# Shaping a nanobody interface one mutation at a time

The binder covers a patch of helix, strand and loop on a dinitrogenase iron-molybdenum cofactor biosynthesis domain-containing protein from Bacteroidota. Hydrophobic side chains lie there among lysines, a glutamate and exposed backbone groups. The binder is a 113-residue nanobody. Everything said here about structure and binding comes from computer prediction, not measurement.

Target: MTKVAIPIEKDCLSTHFGLCSHYVVFTIEKSKVVEKVKVKPDFTAIEEFPQWLIGMGVTDVVTYKINPVLIPEFIKSKINVFVGTNQIAPDLLVADYINGKLKSNEEILNS

Starting nanobody: QVQLQESGGGLVQAGGSLRLSCAASGNINSNYNRGWYRQAPGKEREFVAAINSVGIAAYADSVKGRFTISRDNAKNTVYLQMNSLKPEDTAVYYCASYGIDYWGQGTQVTVSS

This is the structural model for those sequences.
Amino acid sequence: MTKVAIPIEKDCLSTHFGLCSHYVVFTIEKSKVVEKVKVKPDFTAIEEFPQWLIGMGVTDVVTYKINPVLIPEFIKSKINVFVGTNQIAPDLLVADYINGKLKSNEEILNS
Amino acid sequence: QVQLQESGGGLVQAGGSLRLSCAASGNINSNYNRGWYRQAPGKEREFVAAINSVGIAAYADSVKGRFTISRDNAKNTVYLQMNSLKPEDTAVYYCASYGIDYWGQGTQVTVSS
Repeated sequence: MTKVAIPIEKDCLSTHFGLCSHYVVFTIEKSKVVEKVKVKPDFTAIEEFPQWLIGMGVTDVVTYKINPVLIPEFIKSKINVFVGTNQIAPDLLVADYINGKLKSNEEILNS
Repeated sequence: QVQLQESGGGLVQAGGSLRLSCAASGNINSNYNRGWYRQAPGKEREFVAAINSVGIAAYADSVKGRFTISRDNAKNTVYLQMNSLKPEDTAVYYCASYGIDYWGQGTQVTVSS
């Protein structure tokens, strides 16, 4: 079972993970979205995100920018992290994910 | 079908170095994290190191500063450079690709005192 978490601002991928209005979590089974839920953390401390994602069964994070201290923690938690993806509607990002077209852009990590 | 092939293990004295390799064949998703786990006799398999598609790595505390993970996307291969080896590093080392529930045969690393 695959669960993809995406930070959202103004109906599109947020610029920063952790600085967004909410998250959308897509559940994917057999290459189809079977559930889409909005969630919002009840904490502000950055170090709480790995446990929060693990608790929801999240397997993947798709974001633009992210505080780099989170990436190793997500890796240790067996969460794939995509960075620097297009800032478009989350449904389009998930479609790209399902079709194997979603690519990280490492250049965003240098800015 | 994806196959993971570990190599580079062996016998080495404490303080020595080894470099492990893991080549992947088939249509692997290059966006998945790649990593290494190890299992010593009588112990559970434990995380050693992993690296994401853009080169950011994470390490177990027991190996930080001594081990370095890297990947060569053109060769579809990940490497584990192991320096300052200790007898407690003795284990079978398994490579992994996140999202694939597969463990190969592993490669034995033995560190003598």

Residues are numbered sequentially along each chain, without an antibody numbering scheme. Each design mutates the template, the best nanobody so far, and is compared with it.

## 1. V54K

With V54K, predicted affinity falls sharply. The nanobody's V54, in CDR2, rests against target residues V83, E106 and L109, whereas the lysine variant finds no reliable binding position. Lysine could in principle pair with E106, but its long side chain probably does not fit here.

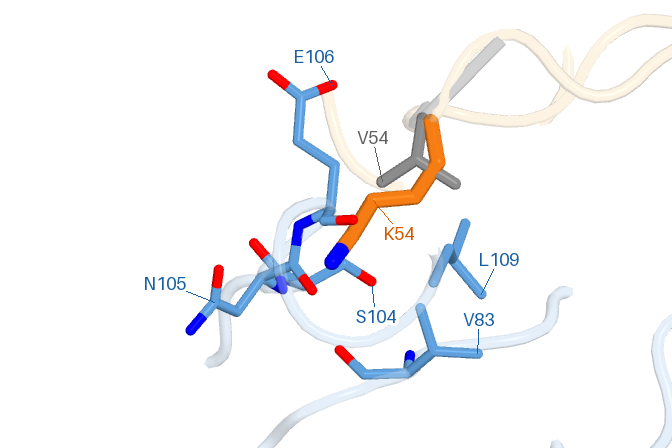
V54K laid onto the template's pose near V83, E106 and L109, with the old side chain gray, the new one orange and target residues blue. Here and below, any dashes link polar atoms that lie close in one sampled model; the description keeps to bonds found in a majority of the models.

## 2. N31E

N31E comes out ahead in the prediction and becomes the template. Both side chains at this CDR1 position lie against the target's F82 and K103, but the hydrogen bond to the target backbone moves from L102 to S104. Glutamate's longer reach may suit that bond, and its negative charge may complement K103.

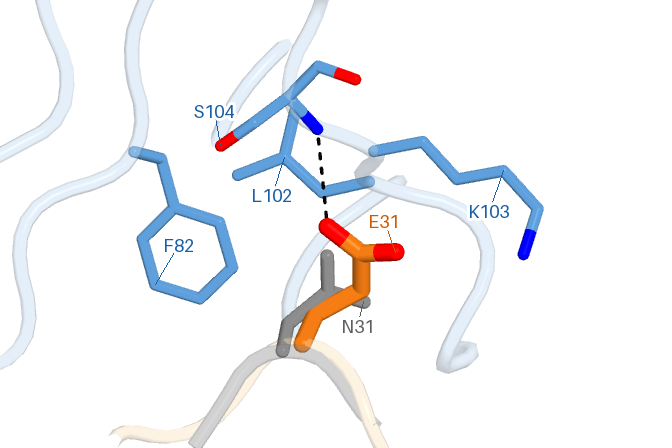
N31E with target residues F82, L102, K103 and S104.

## 3. S53A

The modelled interaction is essentially unchanged by S53A, so serine stays. In CDR2, S53 only grazes the target's S104, and alanine makes no lasting contact. The serine hydroxyl apparently contributes little.

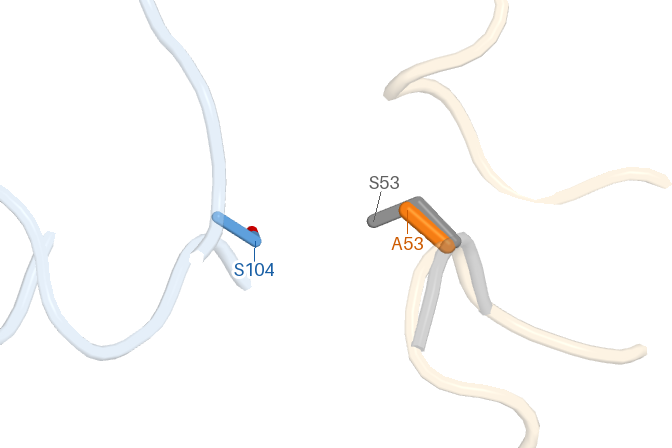
S53A beside target residue S104.

## 4. N52D

N52D makes the modelled interaction weaker. Aspartate in CDR2 sits against the target's I75, as asparagine does, and the nanobody's Y32 gains a hydrogen bond to target Y97. The cost of stripping water from a charge beside a hydrophobic side chain probably outweighs that gain.

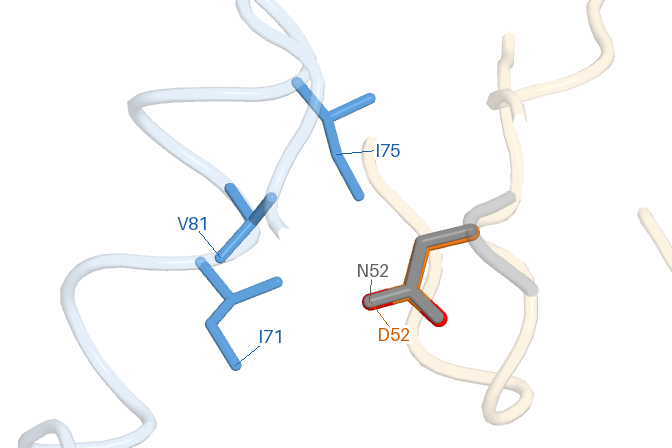
N52D with target residues I71, I75 and V81.

## 5. E31T

The modelled interface deteriorates badly with E31T. Glutamate touches the target's F82 and K103 and bonds to the S104 backbone, but with threonine the nanobody has no dependable placement. A short side chain that branches near the backbone may be unable to follow glutamate's path.

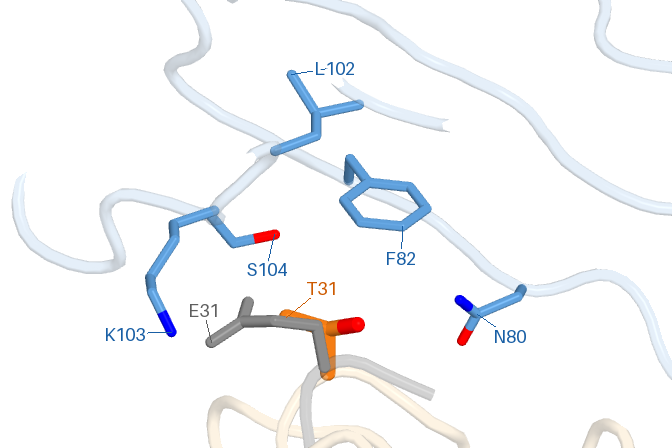
E31T with target residues F82, K103 and S104.

## 6. Y98M

Predicted affinity holds about level with Y98M, and the template keeps tyrosine. This CDR3 residue lies against the target's I75 and K78 and hydrogen-bonds to the I75 backbone, while methionine merely brushes K78 and N80. The contacts do not explain why the loss costs so little.

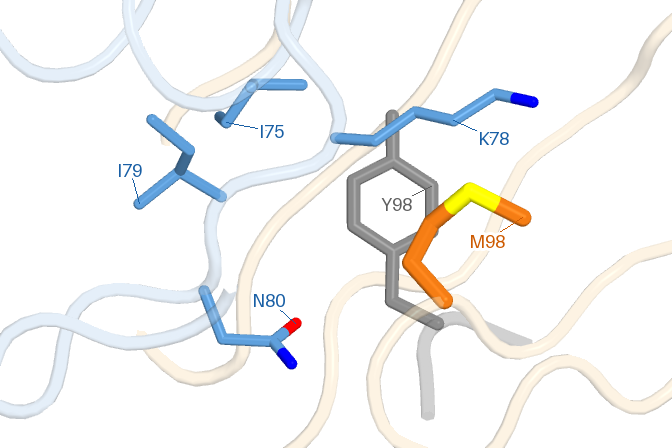
Y98M with target residues I75, K78 and N80.

## 7. V54R

V54R comes out far behind in the prediction. Valine's fit against the target's V83, E106 and L109 gives way to an uncertain binding position. As with lysine, any attraction to E106 seems unable to pay for the extra bulk.

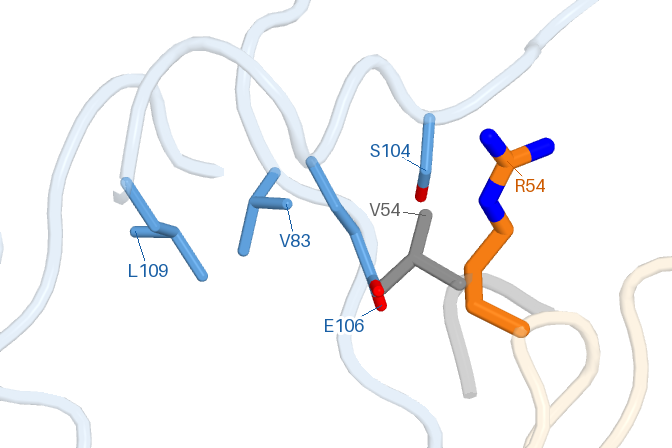
V54R with target residues V83, E106 and L109.

## 8. S53L

Under S53L, the modelled interaction gets much weaker. Serine only skims the target's S104, yet leucine leaves the complex without a credible arrangement. Since alanine is tolerated, the likely problem is size: a position with little contact can still have little room.

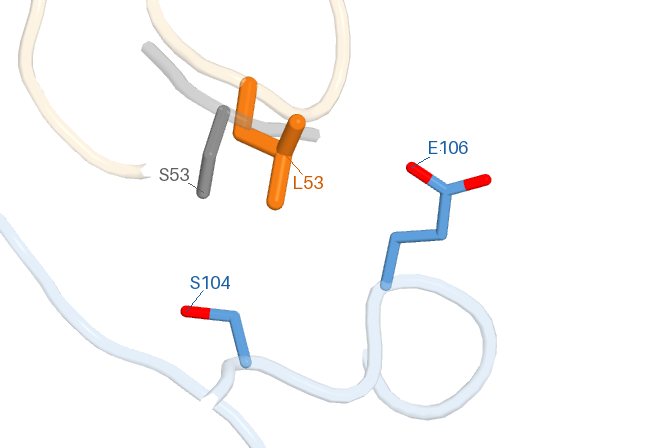
S53L near target residues S104 and E106.

## 9. N52A

Predicted affinity rises greatly with N52A, and the new template carries both E31 and A52. Asparagine presses against the target's I75, whereas alanine lightly touches I71, I75 and V81. All three are hydrophobic, so removing the polar amide probably avoids a costly burial and lets CDR2 settle more comfortably.

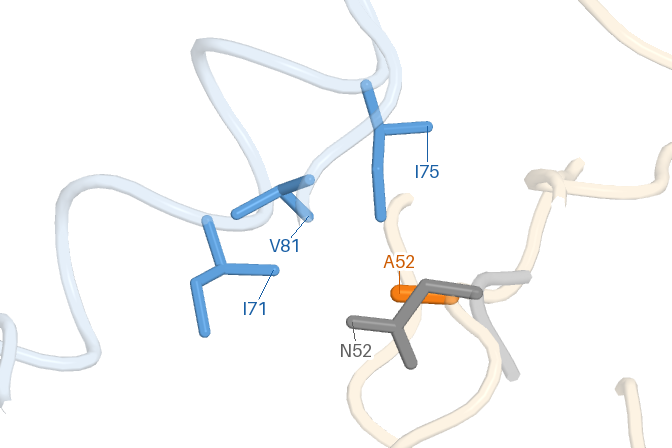
N52A with target residues I71, I75 and V81.

## 10. R34M

R34M leaves the prediction about where it stands and is not kept. Neither arginine nor methionine at this CDR1 position makes sustained contact with the target, which may explain the indifference. The nanobody's Y32 newly rests against target Y97, without evident benefit.

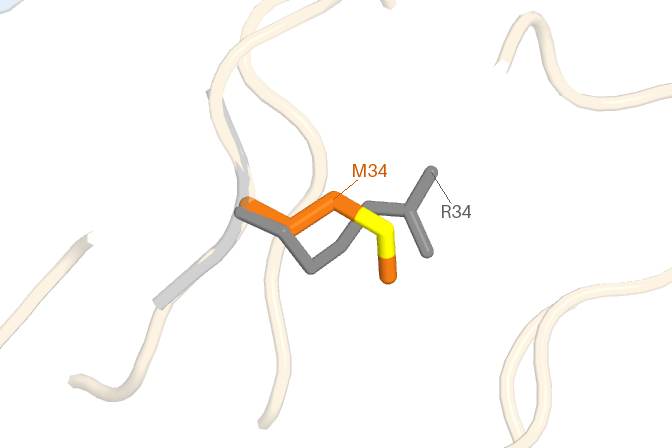
R34M, with no target residue close enough to be drawn.

## 11. A50D

A50D causes the modelled interface to deteriorate severely. Alanine in CDR2 just reaches the target's I75, while aspartate presses a charge against it, and A52 also meets I75 more fully. The nanobody's Y98 abandons I75, including its backbone hydrogen bond, to contact and bond with target T59, and Y32 loses target N80. A charge on this hydrophobic surface plausibly unsettles the surrounding interface.

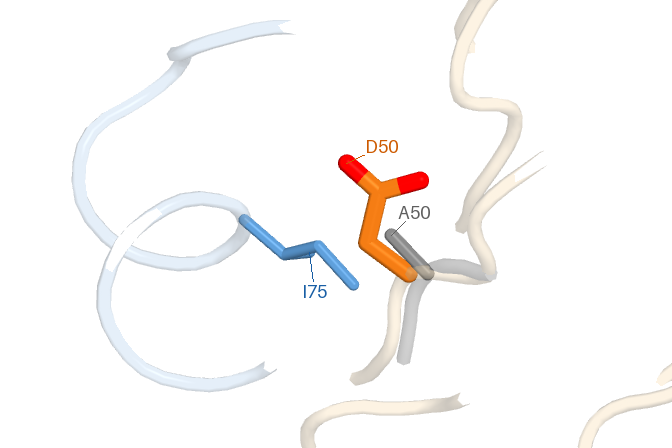
A50D beside target residue I75.

## 12. V54L

Predicted affinity drops steeply with V54L. In the current template, valine contacts the target's E106 and L109; leucine meets V83, S104 and E106 but loses L109. This mutation adds no charge, which suggests that the site selects for compact shape and that hydrophobicity alone is not enough.

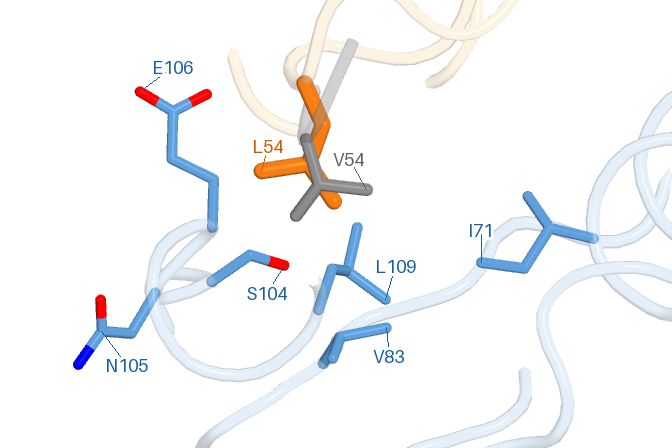
V54L with target residues V83, S104, E106 and L109.

## 13. A52F

The A52F design falls far behind in the prediction. Phenylalanine turns alanine's light touch on the target's I71 and I75 into fuller contact, but the nanobody shifts. Its Y32 loses target N80, its N33 loses the hydrogen bond to the I79 backbone, and its I56 loses I71. The ring appears too large for the space.

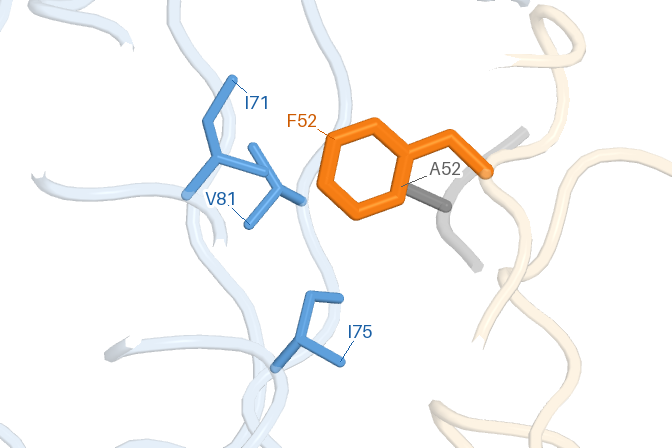
A52F with target residues I71, I75 and V81.

## 14. E31N

Restoring asparagine with E31N weakens the modelled interaction. Like glutamate, it lies against the target's F82 and K103, and it now bonds to the backbone of both L102 and S104. The added bond does not compensate, which points to glutamate's charge or length as the advantage.

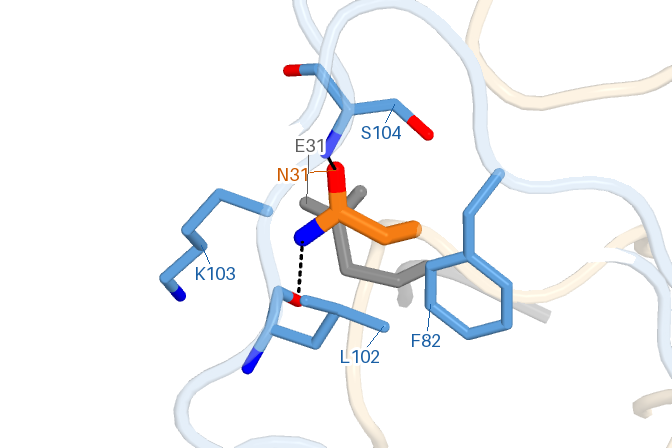
E31N with target residues F82, L102, K103 and S104.

## 15. E31D

With E31D, predicted affinity falls. Aspartate preserves the negative charge, the contacts with the target's F82 and K103, and the bond to the S104 backbone. The contacts therefore do not explain the loss, although glutamate's extra methylene may allow a more relaxed geometry.

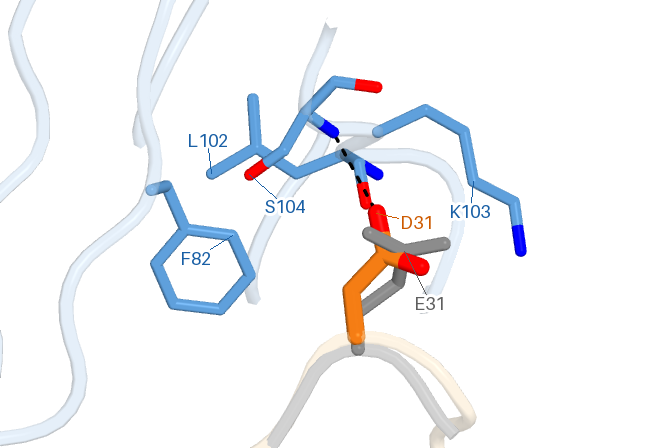
E31D with target residues F82, K103 and S104.

## 16. V54E

The modelled interaction becomes far weaker with V54E. Valine sits against the target's E106 and L109, whereas the glutamate variant has no convincing bound position. Repulsion from E106 may contribute, but lysine, arginine and leucine also fare poorly, so excess length is the likelier common cause.

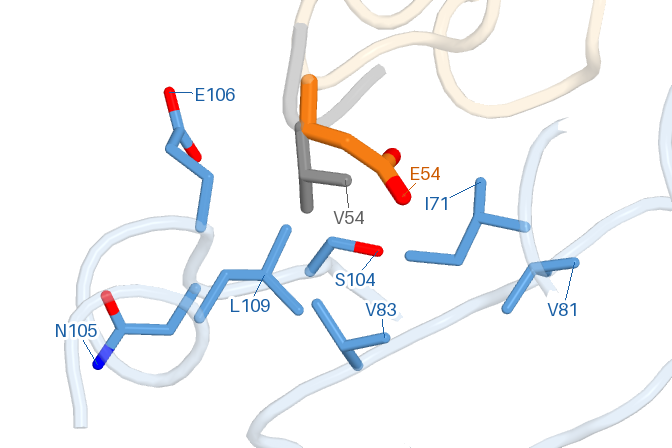
V54E with target residues V83, E106 and L109.

## 17. E31A

E31A comes out behind in the prediction. Alanine still touches the target's F82 but gives up K103 and the bond to the S104 backbone, presumably for lack of reach and a polar tip. It does less harm than threonine, suggesting that branching adds a difficulty beyond shortness.

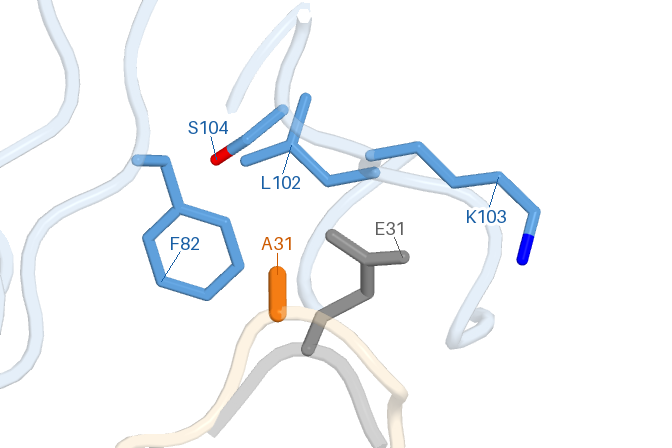
E31A with target residues F82, K103 and S104.

## 18. Y32S

Y32S makes no appreciable difference to predicted affinity, and tyrosine remains. The CDR1 ring lies against the target's N80 and F82, while serine forms a hydrogen bond to N80. The new polar contact may roughly offset the lost packing.

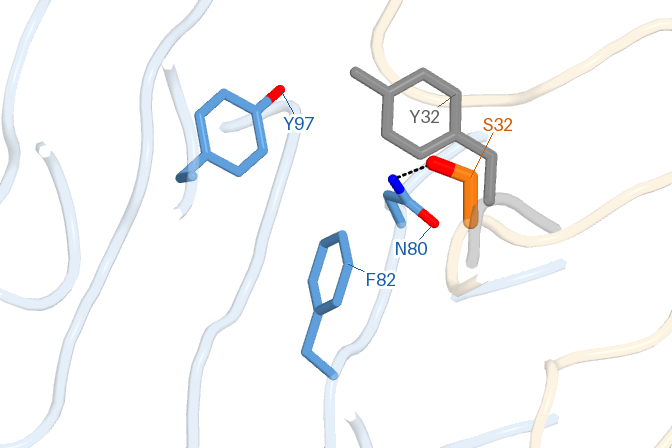
Y32S with target residues N80, F82 and Y97.

## 19. S53T

The modelled interface deteriorates with S53T. Serine brushes the target's S104 and E106, and threonine only E106. Elsewhere, the nanobody's A50 settles against target I75, its D101 forms a salt bridge with target K78, and its W103 also meets K78. These gains do not explain the decline, but the added methyl may crowd the loop, a milder version of leucine's apparent problem.

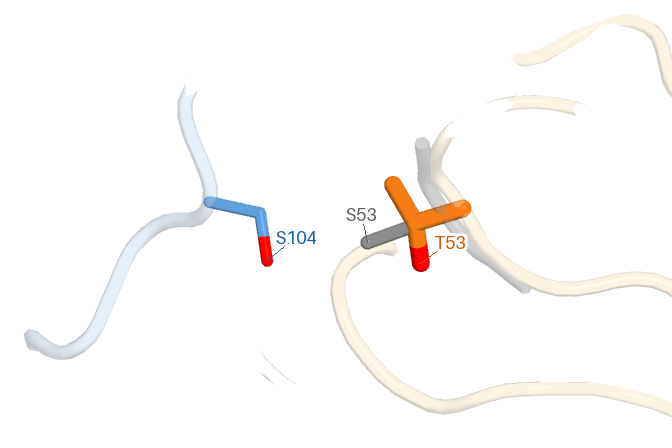
S53T beside target residue S104.

## The resulting nanobody

The best design carries N31E and N52A. It comes out far ahead of the starting nanobody in the prediction, and its modelled interface is moderately confident.

Final nanobody: QVQLQESGGGLVQAGGSLRLSCAASGNINSEYNRGWYRQAPGKEREFVAAIASVGIAAYADSVKGRFTISRDNAKNTVYLQMNSLKPEDTAVYYCASYGIDYWGQGTQVTVSS

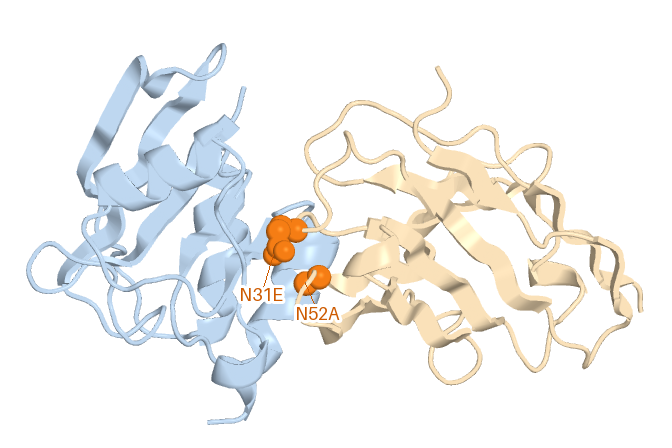
The final complex, with the target pale blue, the nanobody pale orange and the side chains that differ from the start as orange spheres.

## What this target wants from a binder

The predictions favor small, nonpolar side chains in CDR2 over the target's hydrophobic surface. Alanine is preferred at binder position 52, facing I71, I75 and V81, and it beats aspartate at position 50. Position 54 favors compact valine against E106 and L109, while position 53 accepts serine or alanine. In CDR1, the preference at position 31 is glutamate, which lies against the target's F82 and K103 and reaches the S104 backbone.

The rest of the modelled interface includes the binder's N33 bonding to target I79 and N80, I56 against I71, P72 and L109, A58 against P72, I75 and K76, and F47 against K76. These positions are not mutated, so their preferences remain unknown. Binder Y32 and Y98 also contact the target but tolerate serine and methionine respectively, and position 34 accepts methionine.

The predictions disfavor negative charge at binder positions 50 and 52, an aromatic ring at 52, anything larger than serine at 53, longer side chains at 54, and shorter ones at 31, especially threonine. On this surface, additional contacts appear to matter less than side chains that fit the available space.